Editing a minibinder against a DUF3168 domain-containing protein

We begin with a minibinder of 63 residues, which lays two helices across a patch of helices and loops on its target, a DUF3168 domain-containing protein from Mycolicibacterium fluoranthenivorans. Every structure here, and every gain, loss or lack of change, is computed rather than measured.

The target sequence is: MIPDYVRGVKDALRAAPTPFDATLEVPATFDVVAGTPVVLVADDGGPAVLSGAWMAKATPYLTVLRLTSYATGRTVARQTVVDAVEFVVANKPGIARIESVSVPLITKDKETGAMLASITVPVIVRQTA

The starting binder is: SNNSMTKEEYEEIIAYLRNAVRKYKDYIENGKDPELKEMAKHYLSRAQQRLQQYIEEMEEENQ

The predicted pose of the binder on its target:
């Protein structure tokens, strides 16, 4: 079974001294004038199980971590998601291996009015039996 | 050009980096986790360097 590693990533980001907040839930609102940046931690999915021995202690799963920052401006949004991804790369909370890191995609969220920056990170995660 | 930033954009990233510096310094002094303290020392150094770079860029462009 694929582990709930995204909760682990969110918890690690919140425990670290970061200049942003972290969440698993899409923000319903955002203060576009004075809001503290927030990183949404999600799983985009991907190939579920790498071929391997079912007799192994830890089954490797290939999936895609998505980090999306919400911020008042595009430069802060970009810096926020880059800072979040750098933390994940350095600490790999609940992640066995990182395959790559995308470039940031910057958009405006029509629902909240926030600037968004999004990075995808193909990862290998392991579930112990 | 794609490299131009407005004064407002500079002020926003500078405020972000000042907040980051404050949080890293606070954790270095008051944090409980030694590994996070070491990481905070590394991130503090980078944040201060980038903060100074953005301040200098903003002042040059506003002259």

The binder's first helix makes most of the contacts. Its Y16 lies against target P19, P37, V76, Q79 and T80 and hydrogen bonds to D83, while binder Y24 and Y27 rest on target P17. The second helix adds a salt bridge, from binder R46 to target E86.

Our first candidate carries M58Y, at a methionine in the second helix with no lasting hold on the target. The predicted effect is neutral, and we keep the starting design. The tyrosine finds no partner either, and a salt bridge appearing between binder R50 and target D83 brings no evident benefit.

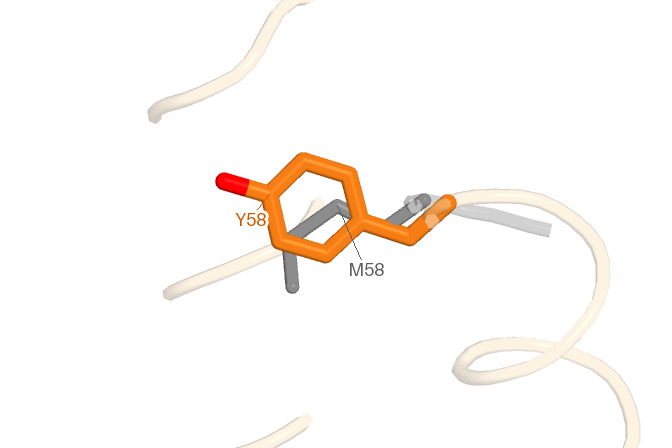
M58Y, with the old side chain gray and the new one orange; target residues, blue in close-ups, are too distant to appear. Throughout, dashed lines are the polar contacts of just the one model drawn; only those that persist from model to model count as bonds in the text.

Next come E12Q and Y16H. Binder E12 grazes target T72, G73 and V76, while Y16 makes the broad contact we just met. The predicted effect is strongly negative, with no reliable placement of the binder. Histidine may be too small to replace tyrosine, though this pair cannot separate the edits.

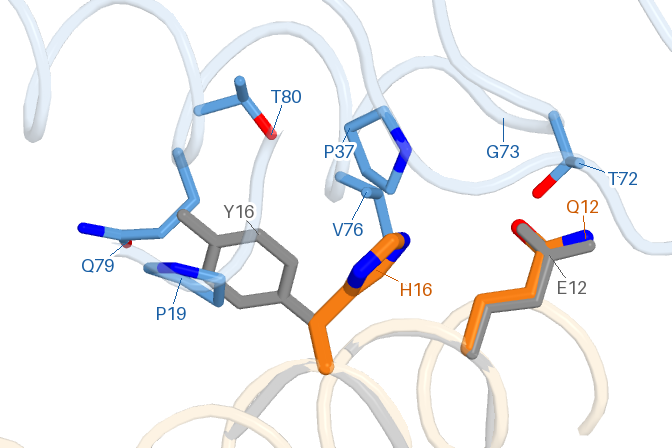
Y16H and E12Q, overlaid on the earlier pose, with target P19, P37, T72, V76 and Q79.

Now take E9T with A20N. Binder E9 only brushes target R74, and A20 sits against target P19. The pair has a large negative predicted effect and leaves the binding position uncertain. Perhaps a larger, polar asparagine fits poorly where a methyl group meets a proline ring.

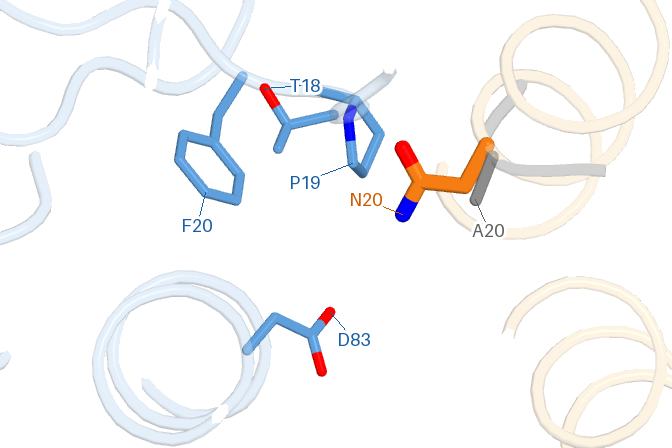
A20N, overlaid on the earlier pose, beside target T18, P19, F20 and D83.

E12I changes only the glutamate that skims target T72, G73 and V76. Its predicted effect is sharply negative, and no dependable complex emerges. Such light contacts hardly explain the loss, but a branched, greasy side chain may suit this edge of the site badly.

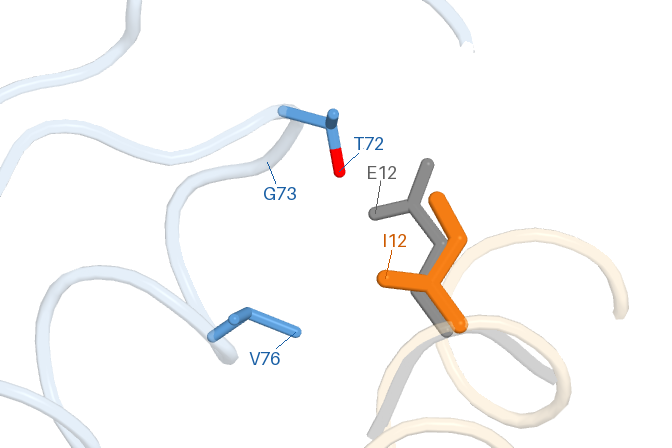
E12I, placed on the earlier pose, near target T72, G73 and V76.

In the second helix, R46Q replaces the arginine paired with target E86, and E61A replaces a glutamate with no regular partner. Here the predicted effect is heavily negative, and the binder cannot be placed with confidence. Losing the salt bridge is the likelier cause, since glutamine is shorter and uncharged.

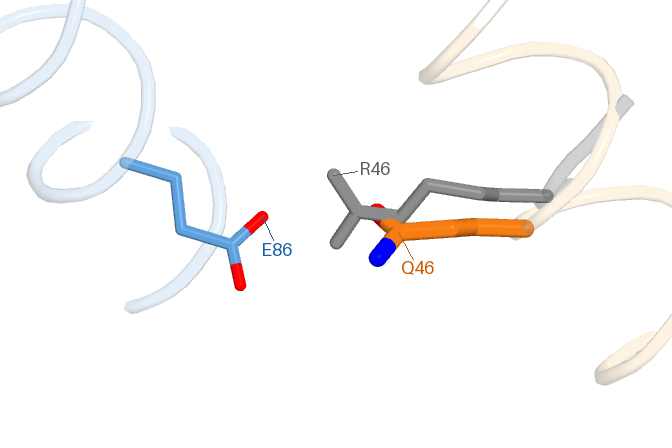
R46Q beside target E86.

The next candidate combines K23R and L36F. Binder K23 hydrogen bonds to the backbone of target T18, and L36 leans on target A16. We get a large negative predicted effect. Yet the arginine keeps that bond and also presses against T18, and the phenylalanine reaches target A16 and F87. The contacts do not explain this result.

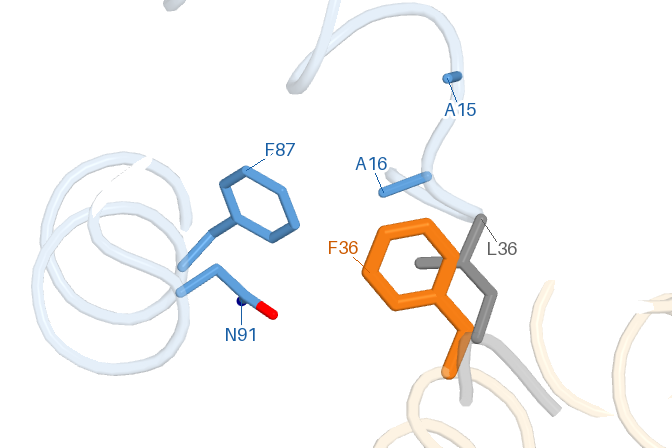
L36F among target A15, A16, F87 and N91.

Consider I13V with Y27H. Binder I13 nestles against target T75, V76 and Q79, and Y27 covers target P17. The predicted effect is strongly negative, with no trustworthy pose. Both edits shrink a side chain in the interface, so either could be giving up useful packing.

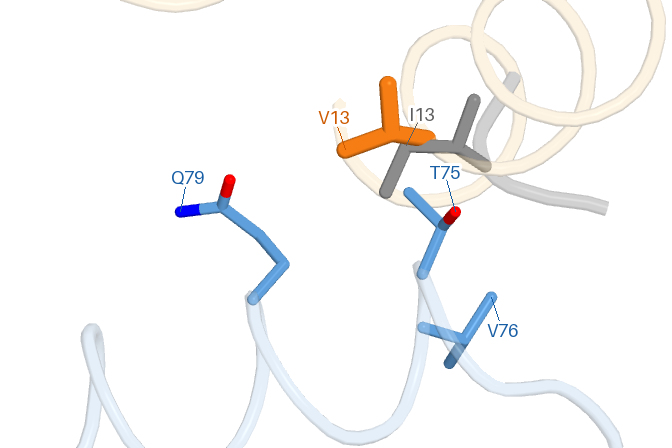
I13V facing target T75, V76 and Q79.

Y16N, on its own, replaces the tyrosine that spans target P19, P37 and the helix from V76 to D83. The predicted effect is negative by a wide margin, and the binder's placement becomes unclear. Asparagine can form hydrogen bonds, but it probably lacks both the surface to cover this patch and the reach to meet D83.

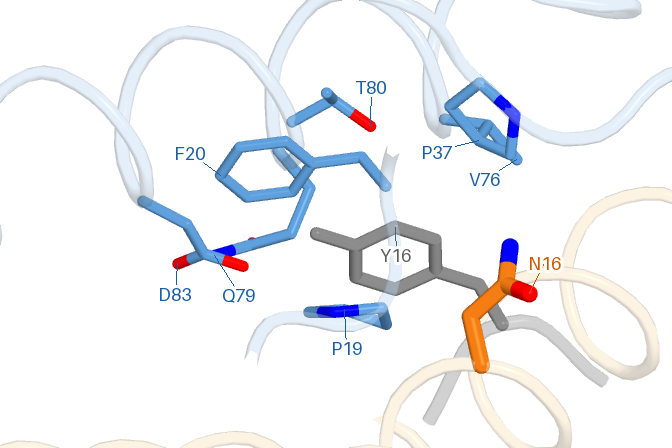
Y16N with target P19, F20, P37, V76, Q79, T80 and D83.

E9Y and A20F return to the glutamate near target R74 and the alanine on target P19. Together they have a strongly negative predicted effect, yielding no convincing complex. An aromatic ring may need more room than the alanine's position offers, although E9Y could contribute.

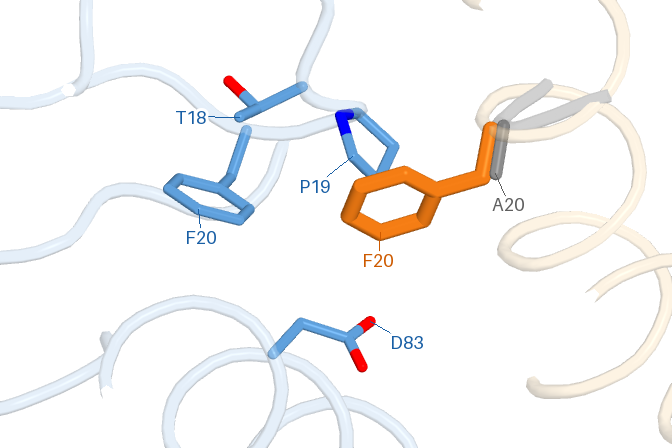
A20F, overlaid on the earlier pose, with target T18, P19, F20 and D83.

Then A20L and R46Y alter that same alanine and the arginine that pairs with target E86. The predicted effect is large and negative, and the pose is unresolved. Leucine may crowd target P19, and tyrosine cannot supply the arginine's charge. Each enlargement of binder A20 has fared badly, but always alongside another edit.

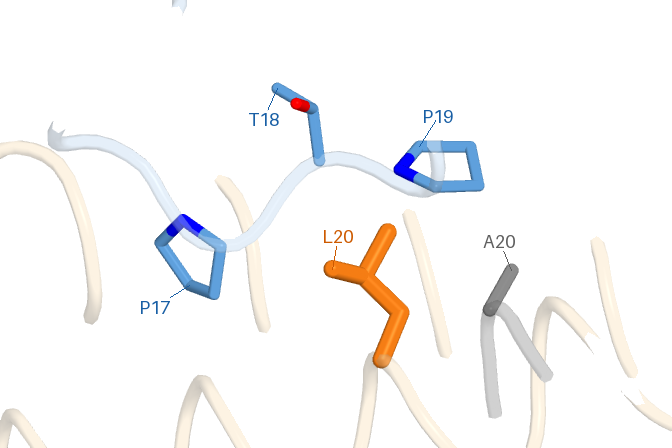
A20L next to target P17, T18 and P19.

Still working from the starting design, we come to N3H and E12Q. Binder N3 is a loop residue with no steady partner, and E12 lightly touches target T72, G73 and V76. The predicted effect is positive, and both edits enter the best design so far. The histidine stays free, while the glutamine settles against target T72. That contact suggests glutamine is responsible, without isolating it. It also points to Y16H as the likelier trouble in the earlier pairing with E12Q.

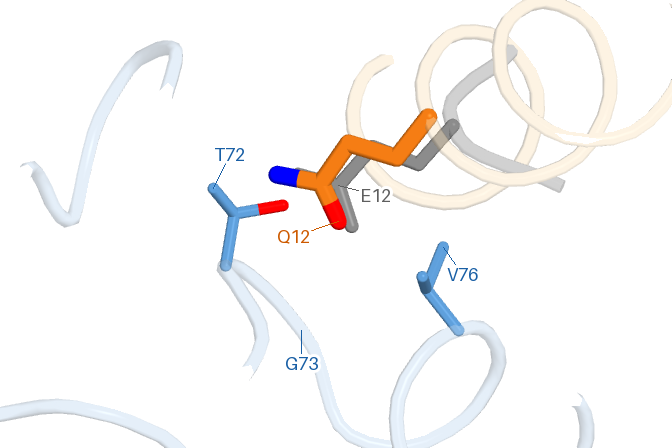
E12Q beside target T72, G73 and V76.

On this new background, S4L and T6S change two binder loop residues that have no persistent target contact. Their predicted effect is neutral, so neither is kept. The replacements also leave the target alone, which probably explains the indifference.

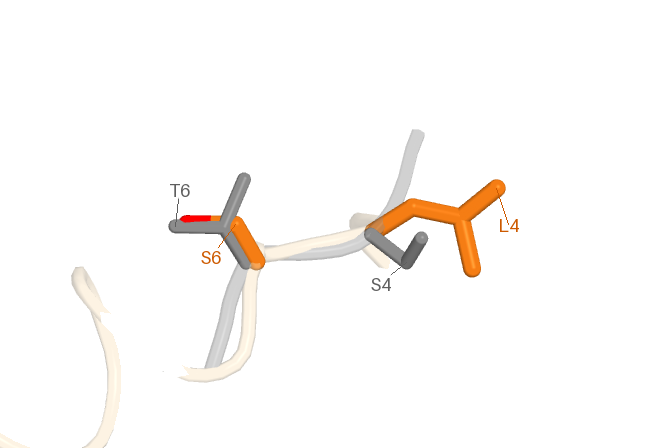
S4L and T6S, with no target residue near enough to draw.

Now Y16H is paired with Y54Q. Binder Y16 has its broad footprint and its bond to target D83, whereas Y54, in the second helix, just grazes target T75. The predicted effect is steeply negative, without a reliable pose. This agrees with the other replacements of Y16, and suggests that a smaller ring is not enough.

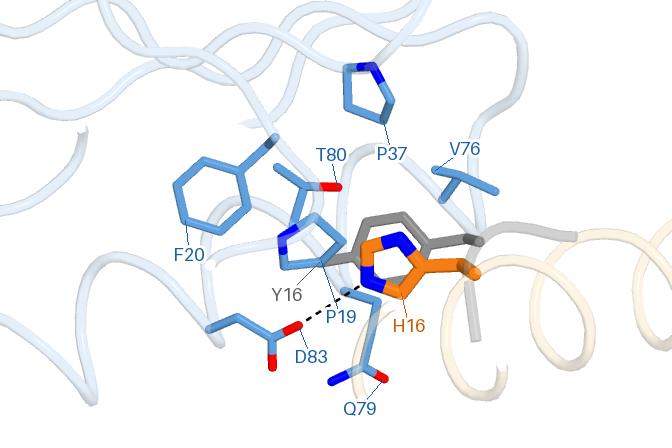
Y16H amid target P19, F20, P37, V76, Q79, T80 and D83.

M39Q is a single edit in the second helix, where methionine lies against target F87 and N91. It has a positive predicted effect and joins the best design so far. The glutamine hydrogen bonds to target N91, while the methionine's packing goes, as does the contact of binder L36 with target A16. Matching one amide with another seems to be worth more here than the lost packing.

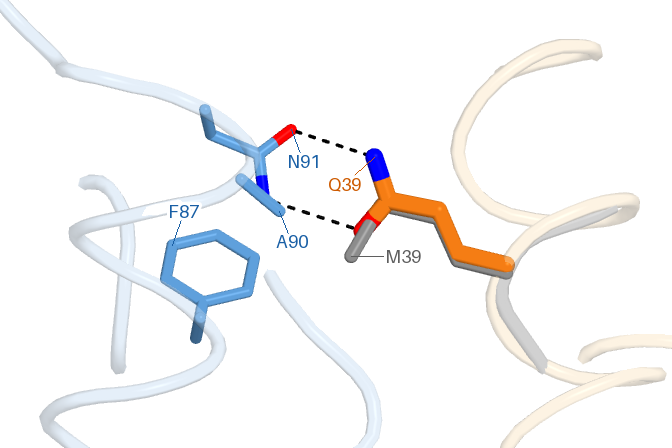
M39Q with target F87, A90 and N91.

D33N, in a binder loop, arrives with M58Y, and neither original residue holds on to the target. The predicted effect is essentially nil, and both edits are left behind. The new side chains make no lasting contact either, consistent with the earlier result for M58Y.

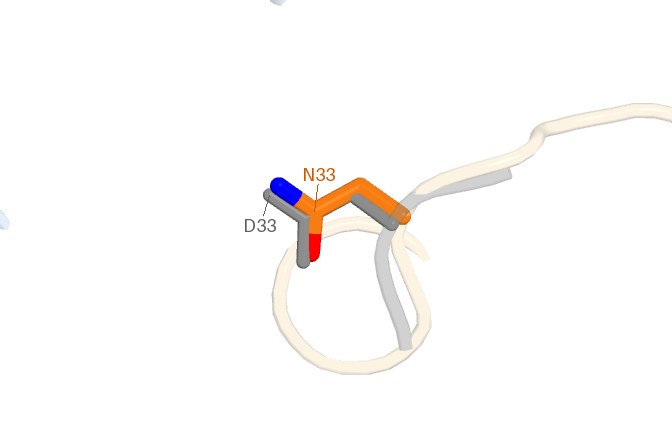
D33N, with no target residue close enough to show.

Q12K and L17T both fall in the first helix, where Q12 rests on target T72 and L17 has no stable target contact. The predicted effect is positive, and both are carried forward. The lysine keeps the packing on T72 and adds a hydrogen bond to its backbone, while the threonine finds no target partner. Elsewhere, binder K23 gains packing against target T18, and binder R50 against target Q79. Lysine's long chain and donor tip plausibly suit the T72 loop, but L17T could also help by adjusting how the helices sit.

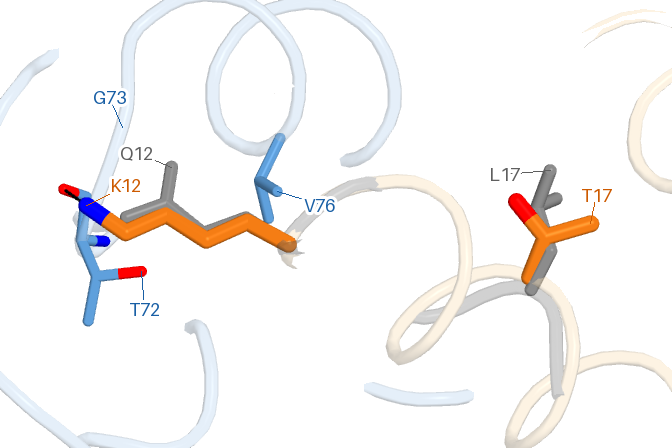
Q12K and L17T, with target T72, G73 and V76.

That candidate is the best overall. It carries N3H, E12K, L17T and M39Q relative to the start, and their combined predicted effect is strongly positive, with a confidently modelled interface.

Its sequence is: SNHSMTKEEYEKIIAYTRNAVRKYKDYIENGKDPELKEQAKHYLSRAQQRLQQYIEEMEEENQ

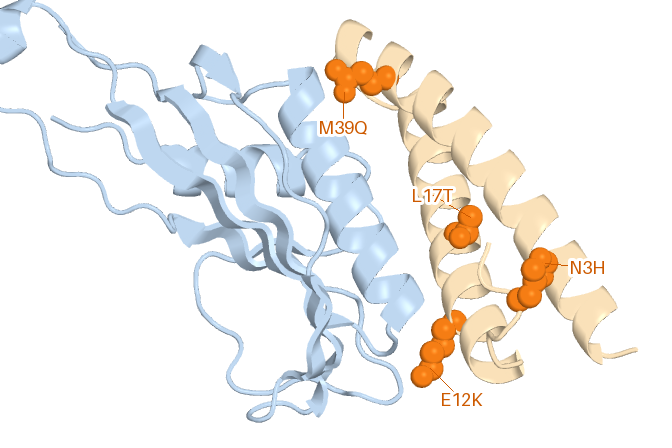
The whole final complex, with the target pale blue, the binder pale orange and side chains that differ from the start as orange spheres.

So what does this target want from a binder? The predictions favor tyrosine at binder position 16, covering target P19, P37, V76, Q79 and T80 and bonding to D83. They also favor keeping binder I13 against the target helix, a small A20 against target P19, the rings of binder Y24 and Y27 on target P17, and a positive R46 opposite target E86. That support is less direct, because Y24 is never edited and the others change only in pairs.

Toward the edges, the predictions favor long polar side chains: lysine or glutamine at binder position 12 for target T72, and glutamine at position 39 for target N91. They argue against shrinking Y16 or putting isoleucine at position 12 and, more tentatively, against enlarging A20, removing the charge of R46 or combining K23R with L36F. Candidates that change only residues out of contact with the target make little predicted difference.